Designing a minibinder against a Colwellia Rap1a domain protein

The target is a Rap1a immunity protein domain-containing protein from an unclassified Colwellia.

Target sequence: MKILIFLALLSAPFFSQATDTASDLLSDCQAVLDYTDLGQKPKMTPFTACVSYIQGVIDVSTLYSADEFKTPGTLRYCVPNESTNLQIIRVFMKYAKDNPHRLHAPRGAILVLSLQNSFPCKA

Starting binder sequence: SEEAERLFEAAYEEVKKVKPDVSREEVEDMAREIWEDADSREEFLENFANFLRVLEIDEKDVNEIIEELRRRRA

Computed backbone of the complex, before any changes:
Amino acid sequence: MKILIFLALLSAPFFSQATDTASDLLSDCQAVLDYTDLGQKPKMTPFTACVSYIQGVIDVSTLYSADEFKTPGTLRYCVPNESTNLQIIRVFMKYAKDNPHRLHAPRGAILVLSLQNSFPCKA
Amino acid sequence: SEEAERLFEAAYEEVKKVKPDVSREEVEDMAREIWEDADSREEFLENFANFLRVLEIDEKDVNEIIEELRRRRA
Repeated sequence: MKILIFLALLSAPFFSQATDTASDLLSDCQAVLDYTDLGQKPKMTPFTACVSYIQGVIDVSTLYSADEFKTPGTLRYCVPNESTNLQIIRVFMKYAKDNPHRLHAPRGAILVLSLQNSFPCKA
Repeated sequence: SEEAERLFEAAYEEVKKVKPDVSREEVEDMAREIWEDADSREEFLENFANFLRVLEIDEKDVNEIIEELRRRRA
């Protein structure tokens, strides 16, 4: 009887997990800035979520500077090699705060837009 | 634990090599917080690497510090 109940629950349609928004990333990255700028002890979950996500995008961006991967122009951004994780966080935070109408959009889309805005690739 | 505290001291010494102005208290307290929050040694190392990135330590140095801490097995 309990097995049949579990099987019925497993047969229910599974909704795809919602993609985190720019608002979620803004909130996570605020924990980093609260530490660096205000000296506040951070909540580690949002702190690490912010830094890990940003680092992942920085890692991928090194592939974009290598033309061998032929990244489409609409997805490219040209972050300087000397840019730091914290600099990228600050670029995103300013863009998100300046563009509140975009905060409901997927965090990755808004992060890429912020990087293209600040670090456009030359035509 | 006493073994974990030695790891935190080692973390400070490694960070000081690349960031001489860093506070012992800042590094050891953050390492302790990350350790207490982590569910595994690998989660500790990953989260400590993220802390080093916020301190603006170059990725090469981050990786070298993490490799040294991994070798200590504390």

All structures and binding changes described here are computed predictions, not measurements.

1. What does p.Asn47Leu, in the binder's third helix, do for the starting design? The variant ranks worse and is set aside. Asparagine and leucine both rest against the target's Thr48, but leucine has no polar group. That may make it a poorer neighbor for the threonine hydroxyl.

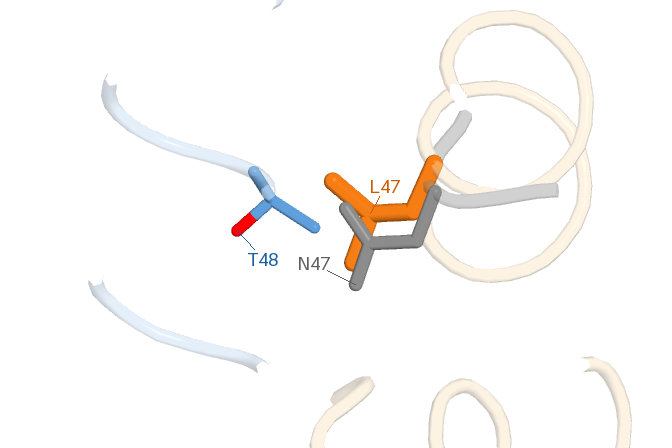
The p.Asn47Leu substitution beside target Thr48, with the old side chain in gray, the new one in orange and the target in blue. These views use one predicted model apiece and draw its polar contacts as dashes; the description keeps to bonds found in a majority of the models.

2. What if p.Asn47Leu comes with p.Met30Ala in the second helix and p.Arg53Gly in the third? The calculation disfavors this combination. Binder Met30 lies against the target's Tyr35, Pro42 and Met44, whereas alanine reaches only Met44. Glycine gives up the arginine's contacts with target Val51, Gln55 and Asn85, and binder Glu33 also loses its salt bridge to target Lys41. Lost packing is a plausible cause, though no single substitution can be blamed.

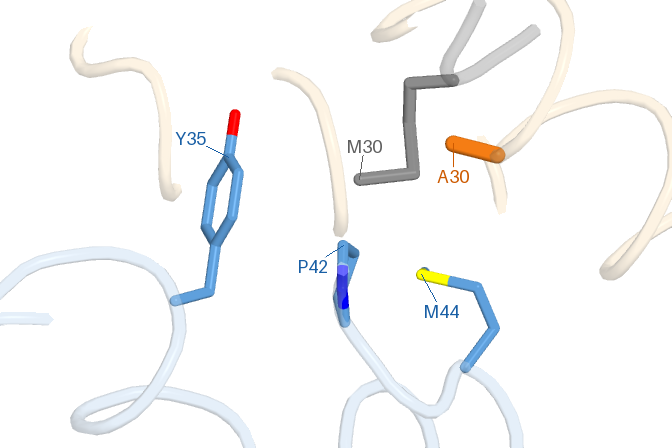
The p.Met30Ala substitution with target Tyr35, Pro42 and Met44.

3. Does p.Asn50His, in the third helix, make a difference? It ranks about the same, so the starting design remains the running best. Asparagine touches the target's Val51 and hydrogen-bonds to its Ser52, while histidine packs against both without that bond. The ring's surface may make up for the lost bond.

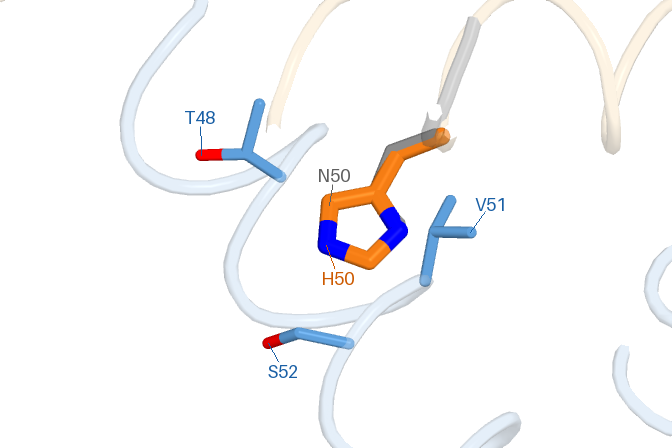
The p.Asn50His substitution near target Thr48, Val51 and Ser52.

4. How does the binder fare with p.Met30Ile, p.Glu56Trp in the loop after the third helix, and p.Glu59Phe in the fourth helix? It ranks far worse. The substitutions alter binder Met30's packing site, remove the carboxylate with which Glu56 can bond to target Thr84, and put a ring where Glu59 only grazes target Gln55. The variant cannot be placed reliably on the target, so its contacts and the main cause are unknown.

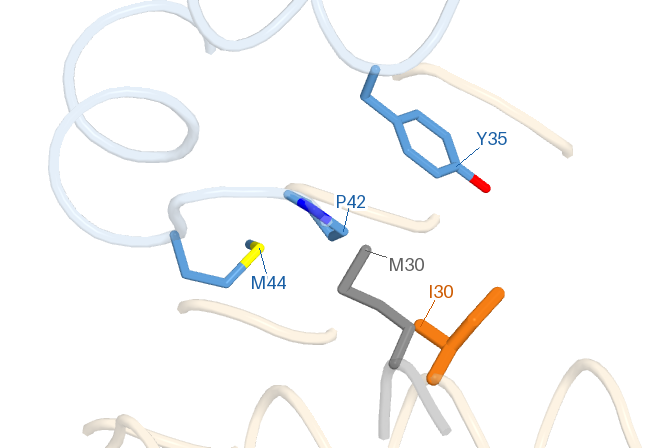
The p.Met30Ile substitution alongside target Tyr35, Pro42 and Met44.

5. What comes of reversing a charge in the second helix with p.Asp37Arg? It is predicted to weaken binding. Arginine keeps the contact with target Met44 and adds a hydrogen bond to target Thr45, but binder Glu33 stops packing against target Lys41. A positive charge may be unwelcome near this lysine-bearing stretch of the target. An added hydrogen bond does not guarantee a gain.

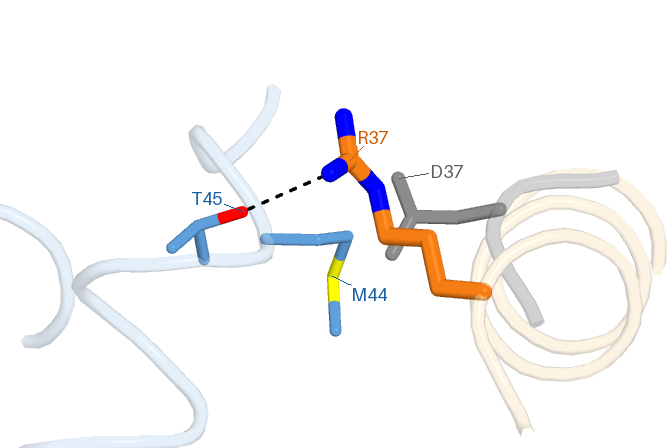
The p.Asp37Arg substitution with target Met44 and Thr45.

6. How does a large aromatic side chain do when introduced by p.Met30Trp? The variant ranks worse. Tryptophan keeps methionine's target partners, Tyr35, Pro42 and Met44, and adds packing with Phe47 and a hydrogen bond to Tyr35. These contacts do not explain the result, although a rigid ring may fit less comfortably than a flexible chain.

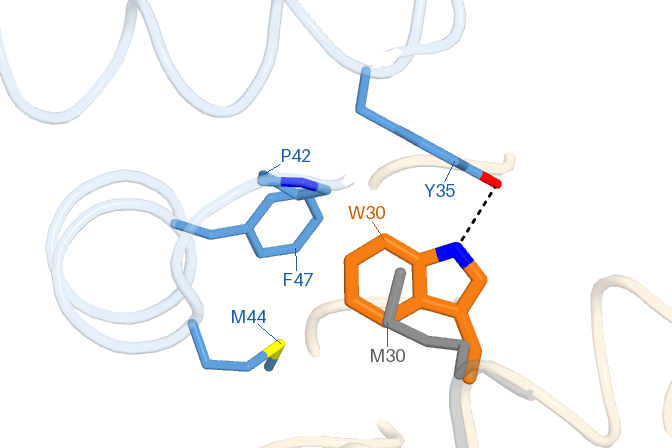
The p.Met30Trp substitution among target Tyr35, Pro42, Met44 and Phe47.

7. What is the joint effect of p.Glu33Trp, in the second helix, with p.Asn47Asp and p.Glu59Arg? Predicted binding is essentially unchanged, and none is carried forward. Binder Trp33 trades the salt bridge to target Lys41 for packing against Tyr35, Lys41 and Pro42, while binder Glu36 takes over the bridge. Binder Asp47 touches target Met44 and hydrogen-bonds to Thr48, and binder Arg59 only brushes the target. Gains and losses may cancel, or each change may matter little.

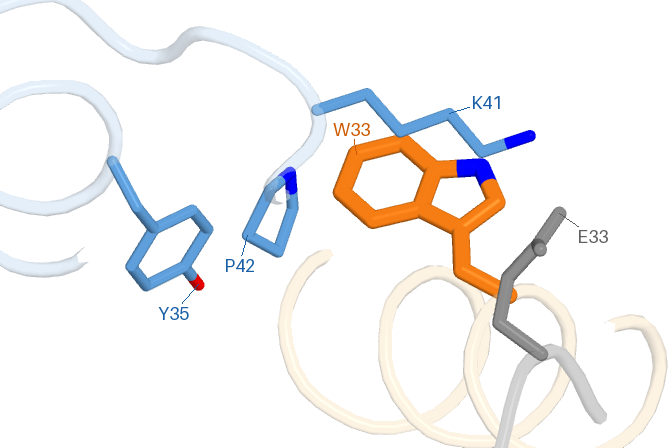
The p.Glu33Trp substitution with target Tyr35, Lys41 and Pro42.

8. What happens with p.Glu26Met, earlier in the second helix? It is predicted to impair binding severely. The binder's glutamate hydrogen-bonds to target Tyr35, and with methionine there is no dependable bound arrangement. Methionine has similar reach but is a poor hydrogen-bond acceptor, which suggests that this bond helps position the binder.

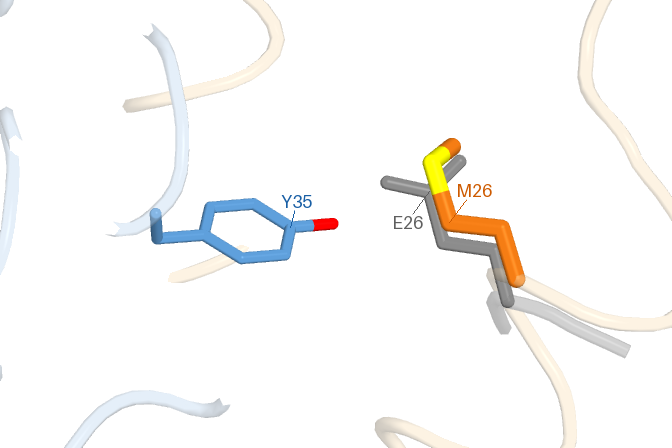
The p.Glu26Met substitution beside target Tyr35.

9. How is p.Val54Asn, in the third helix, received? The calculation strongly disfavors it. Valine sits against the target's Val32 and Phe47, and the variant's position on the target is uncertain. Asparagine is similar in size but polar, so a likely cost is burying an amide against hydrophobic side chains that cannot satisfy it.

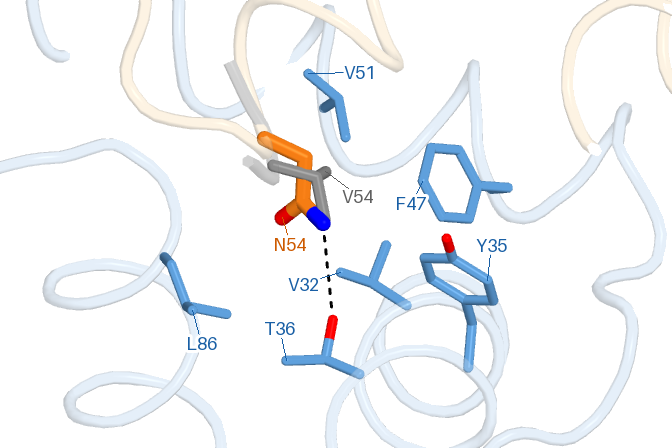
The p.Val54Asn substitution with surrounding target residues, including Val32, Phe47 and Val51.

10. Where do p.Asn50Glu, p.Val54Gly and p.Glu56Ala leave the design? Together they rank far worse, with no trustworthy model of the complex. They replace the binder's hydrogen-bond partners for target Ser52 and Thr84 and remove the side chain that covers target Val32 and Phe47. Glycine also tends to destabilize helices. Losing valine is a reasonable suspect given the previous variant, but its share is not isolated.

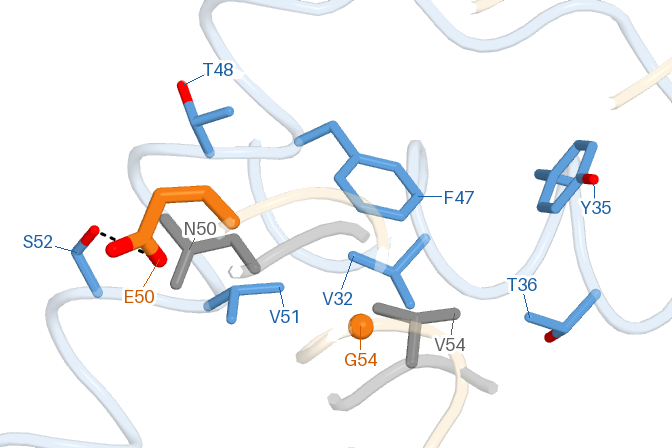
The p.Asn50Glu and p.Val54Gly substitutions with target residues including Val32, Phe47, Val51 and Ser52.

11. What about combining p.Met30Gln, p.Asp37Tyr and p.Glu56Ala? This is predicted to weaken binding greatly. In the running best, binder Met30 and Asp37 both touch target Met44, and binder Glu56 meets target Thr84 and Leu86. Changing polarity and bulk around Met44 could spoil the fit, but the variant's placement is too doubtful to tell.

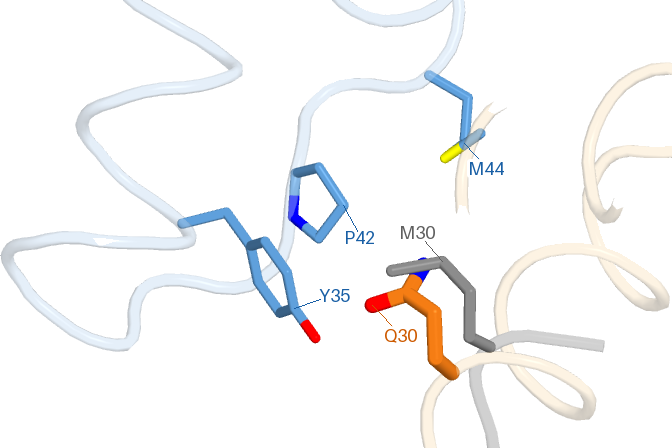
The p.Met30Gln substitution near target Tyr35, Pro42 and Met44.

12. How does the short, branched side chain of p.Glu26Val compare with glutamate? It ranks far worse. Valine's side chain cannot hydrogen-bond to target Tyr35, and no convincing complex emerges. Two differently shaped nonpolar residues give the same result here, supporting the inference that the binder relies on glutamate's polar end.

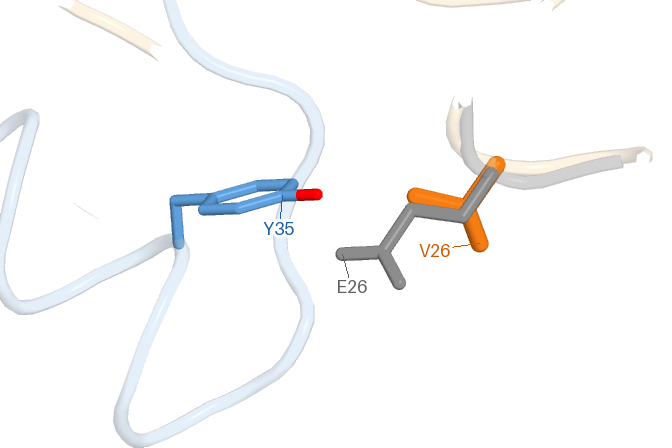
The p.Glu26Val substitution beside target Tyr35, with the variant overlaid on the earlier design's pose.

13. What follows from p.Glu46Asn and p.Asn47His in the third helix, with p.Glu56Tyr in the loop? The variant ranks better and becomes the running best, carrying all three forward. Binder His47 keeps the packing with target Thr48, adds a hydrogen bond to it and reaches target Met44. Binder Asn46 just skims Thr48, where glutamate has no lasting contact, and binder Tyr56 touches target Thr84 and Leu86 without the former hydrogen bond. Histidine's polar ring seems well suited to its mixed surroundings, but the credit belongs to the set.

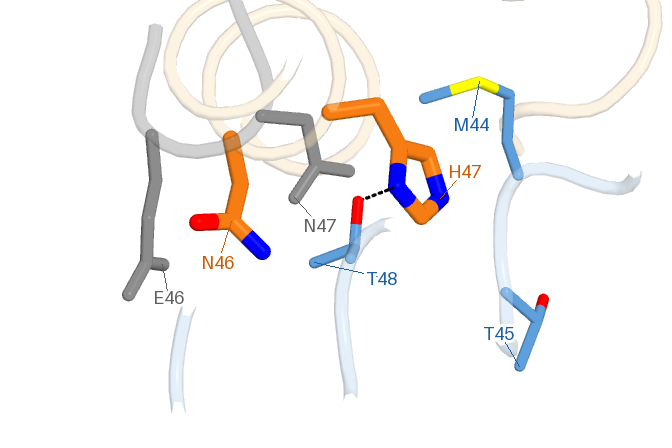
The p.Asn47His and p.Glu46Asn substitutions with target Met44, Thr45 and Thr48.

14. How does this running best respond to p.Glu33Arg and p.Ile34Phe in the second helix, plus the reversion p.His47Asn? The calculation heavily disfavors the variant. Arginine puts a like charge opposite target Lys41, phenylalanine adds bulk where isoleucine meets target Met44, and the histidine that bonds to target Thr48 is gone. Any of these could contribute, and there is no reliable structure to help separate them.

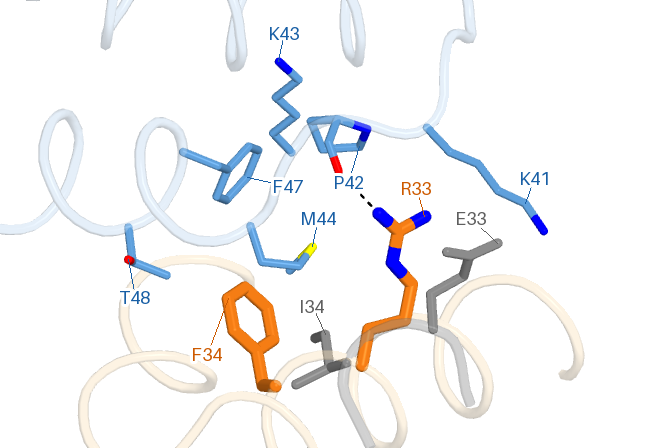
The p.Glu33Arg and p.Ile34Phe substitutions with target residues including Lys41, Met44 and Phe47.

15. What does a smaller loop residue, from p.Tyr56Thr, bring? It is predicted to improve binding and joins the running best. Threonine keeps the contact with target Thr84 and lets go of target Leu86, so the contacts alone do not account for the gain. A compact side chain may simply suit this loop better than tyrosine does.

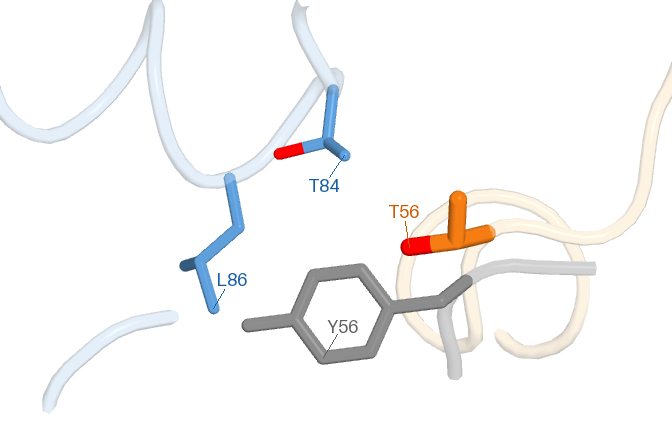
The p.Tyr56Thr substitution with target Thr84 and Leu86.

16. What is the effect of p.Glu33Tyr on its own? The calculation favors it, and it is kept. The salt bridge to target Lys41 disappears, but tyrosine lies against the target's Lys41, Pro42 and Met44 and hydrogen-bonds to the Pro42 backbone. Binder Met30 now touches Lys41 too. Broad packing plus a backbone bond appears to outweigh the charge pair.

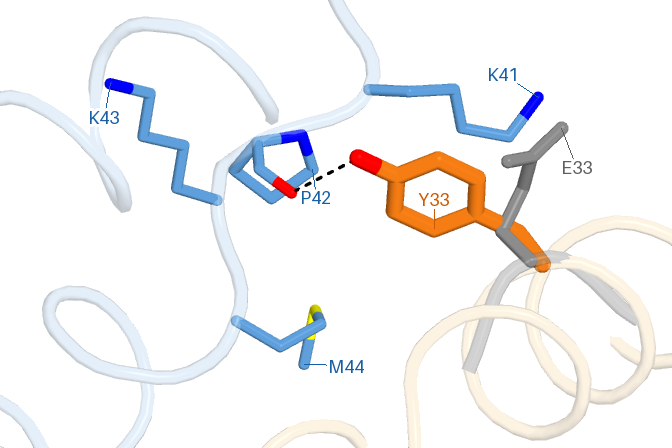
The p.Glu33Tyr substitution along target Lys41, Pro42, Lys43 and Met44.

17. Does exchanging one isomer for another, through p.Ile34Leu, matter? The variant ranks far worse, so isoleucine stays. Leucine still touches target Met44, but binder Met30 loses target Lys41 and Pro42, and binder Glu59 loses target Gln55, although binder Asn50 gains a hydrogen bond to target Ser52. The different branching may shift how the helix sits, with effects across the interface.

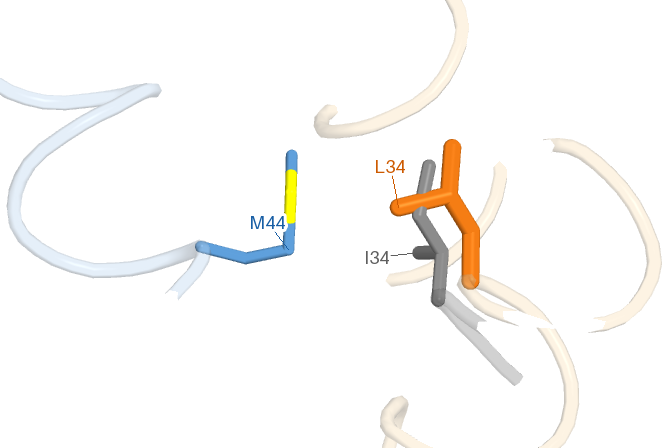
The p.Ile34Leu substitution beside target Met44.

18. How does p.Tyr33Gln perform alongside the third-helix substitutions p.Phe51Tyr and p.Arg53Leu? The set is predicted to impair binding and is not kept. Binder Gln33 retains target Lys41 and the bond to the Pro42 backbone, but no longer packs against Pro42 or Met44. Binder Tyr51 only grazes target Tyr35, against which phenylalanine packs, while binder Leu53 still meets target Val51 and Gln55. Binder Glu59 also comes near the like-charged target Asp59. Thinner packing and repulsion are both possible causes.

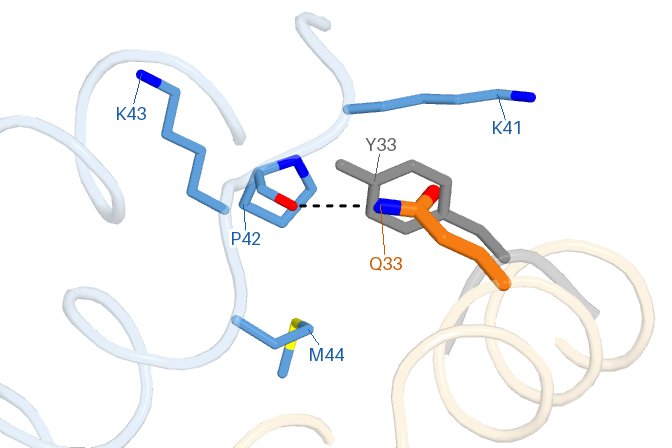
The p.Tyr33Gln substitution with target Lys41, Pro42, Lys43 and Met44.

The best design overall is variant 16, which carries p.Glu33Tyr, p.Glu46Asn, p.Asn47His and p.Glu56Thr. It ranks far better than the start, and its interface is predicted with confidence.

Final binder sequence: SEEAERLFEAAYEEVKKVKPDVSREEVEDMARYIWEDADSREEFLNHFANFLRVLTIDEKDVNEIIEELRRRRA

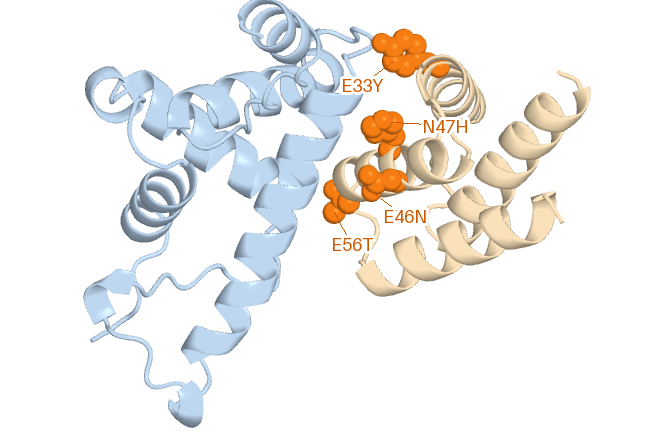
The whole final complex, with the target in pale blue, the binder in pale orange and side chains that differ from the start as orange spheres.

What does this target want from a binder? Along the binder's second helix, the predictions favor Glu26 as a hydrogen-bond partner for target Tyr35, and a flexible, nonpolar Met30 against target Tyr35, Lys41 and Pro42. They also favor Tyr33, which both covers the target's loop and bonds to its backbone, and the particular shape of Ile34 against target Met44.

Along the binder's third helix, the favored design has hydrophobic Phe51 against target Tyr35 and Val54 against target Val32, Phe47 and Val51, with the long Arg53 beside target Val51 and Gln55. Binder His47, favored as part of a set, offers a polar ring to target Met44 and Thr48. In the binder's following loop, compact Thr56 is preferred to tyrosine.

The predictions argue most strongly against nonpolar residues at binder position 26, a polar amide at 54 and even leucine at 34. Tryptophan at 30, arginine at 37 and leucine at 47 are also disfavored, the first two despite adding contacts.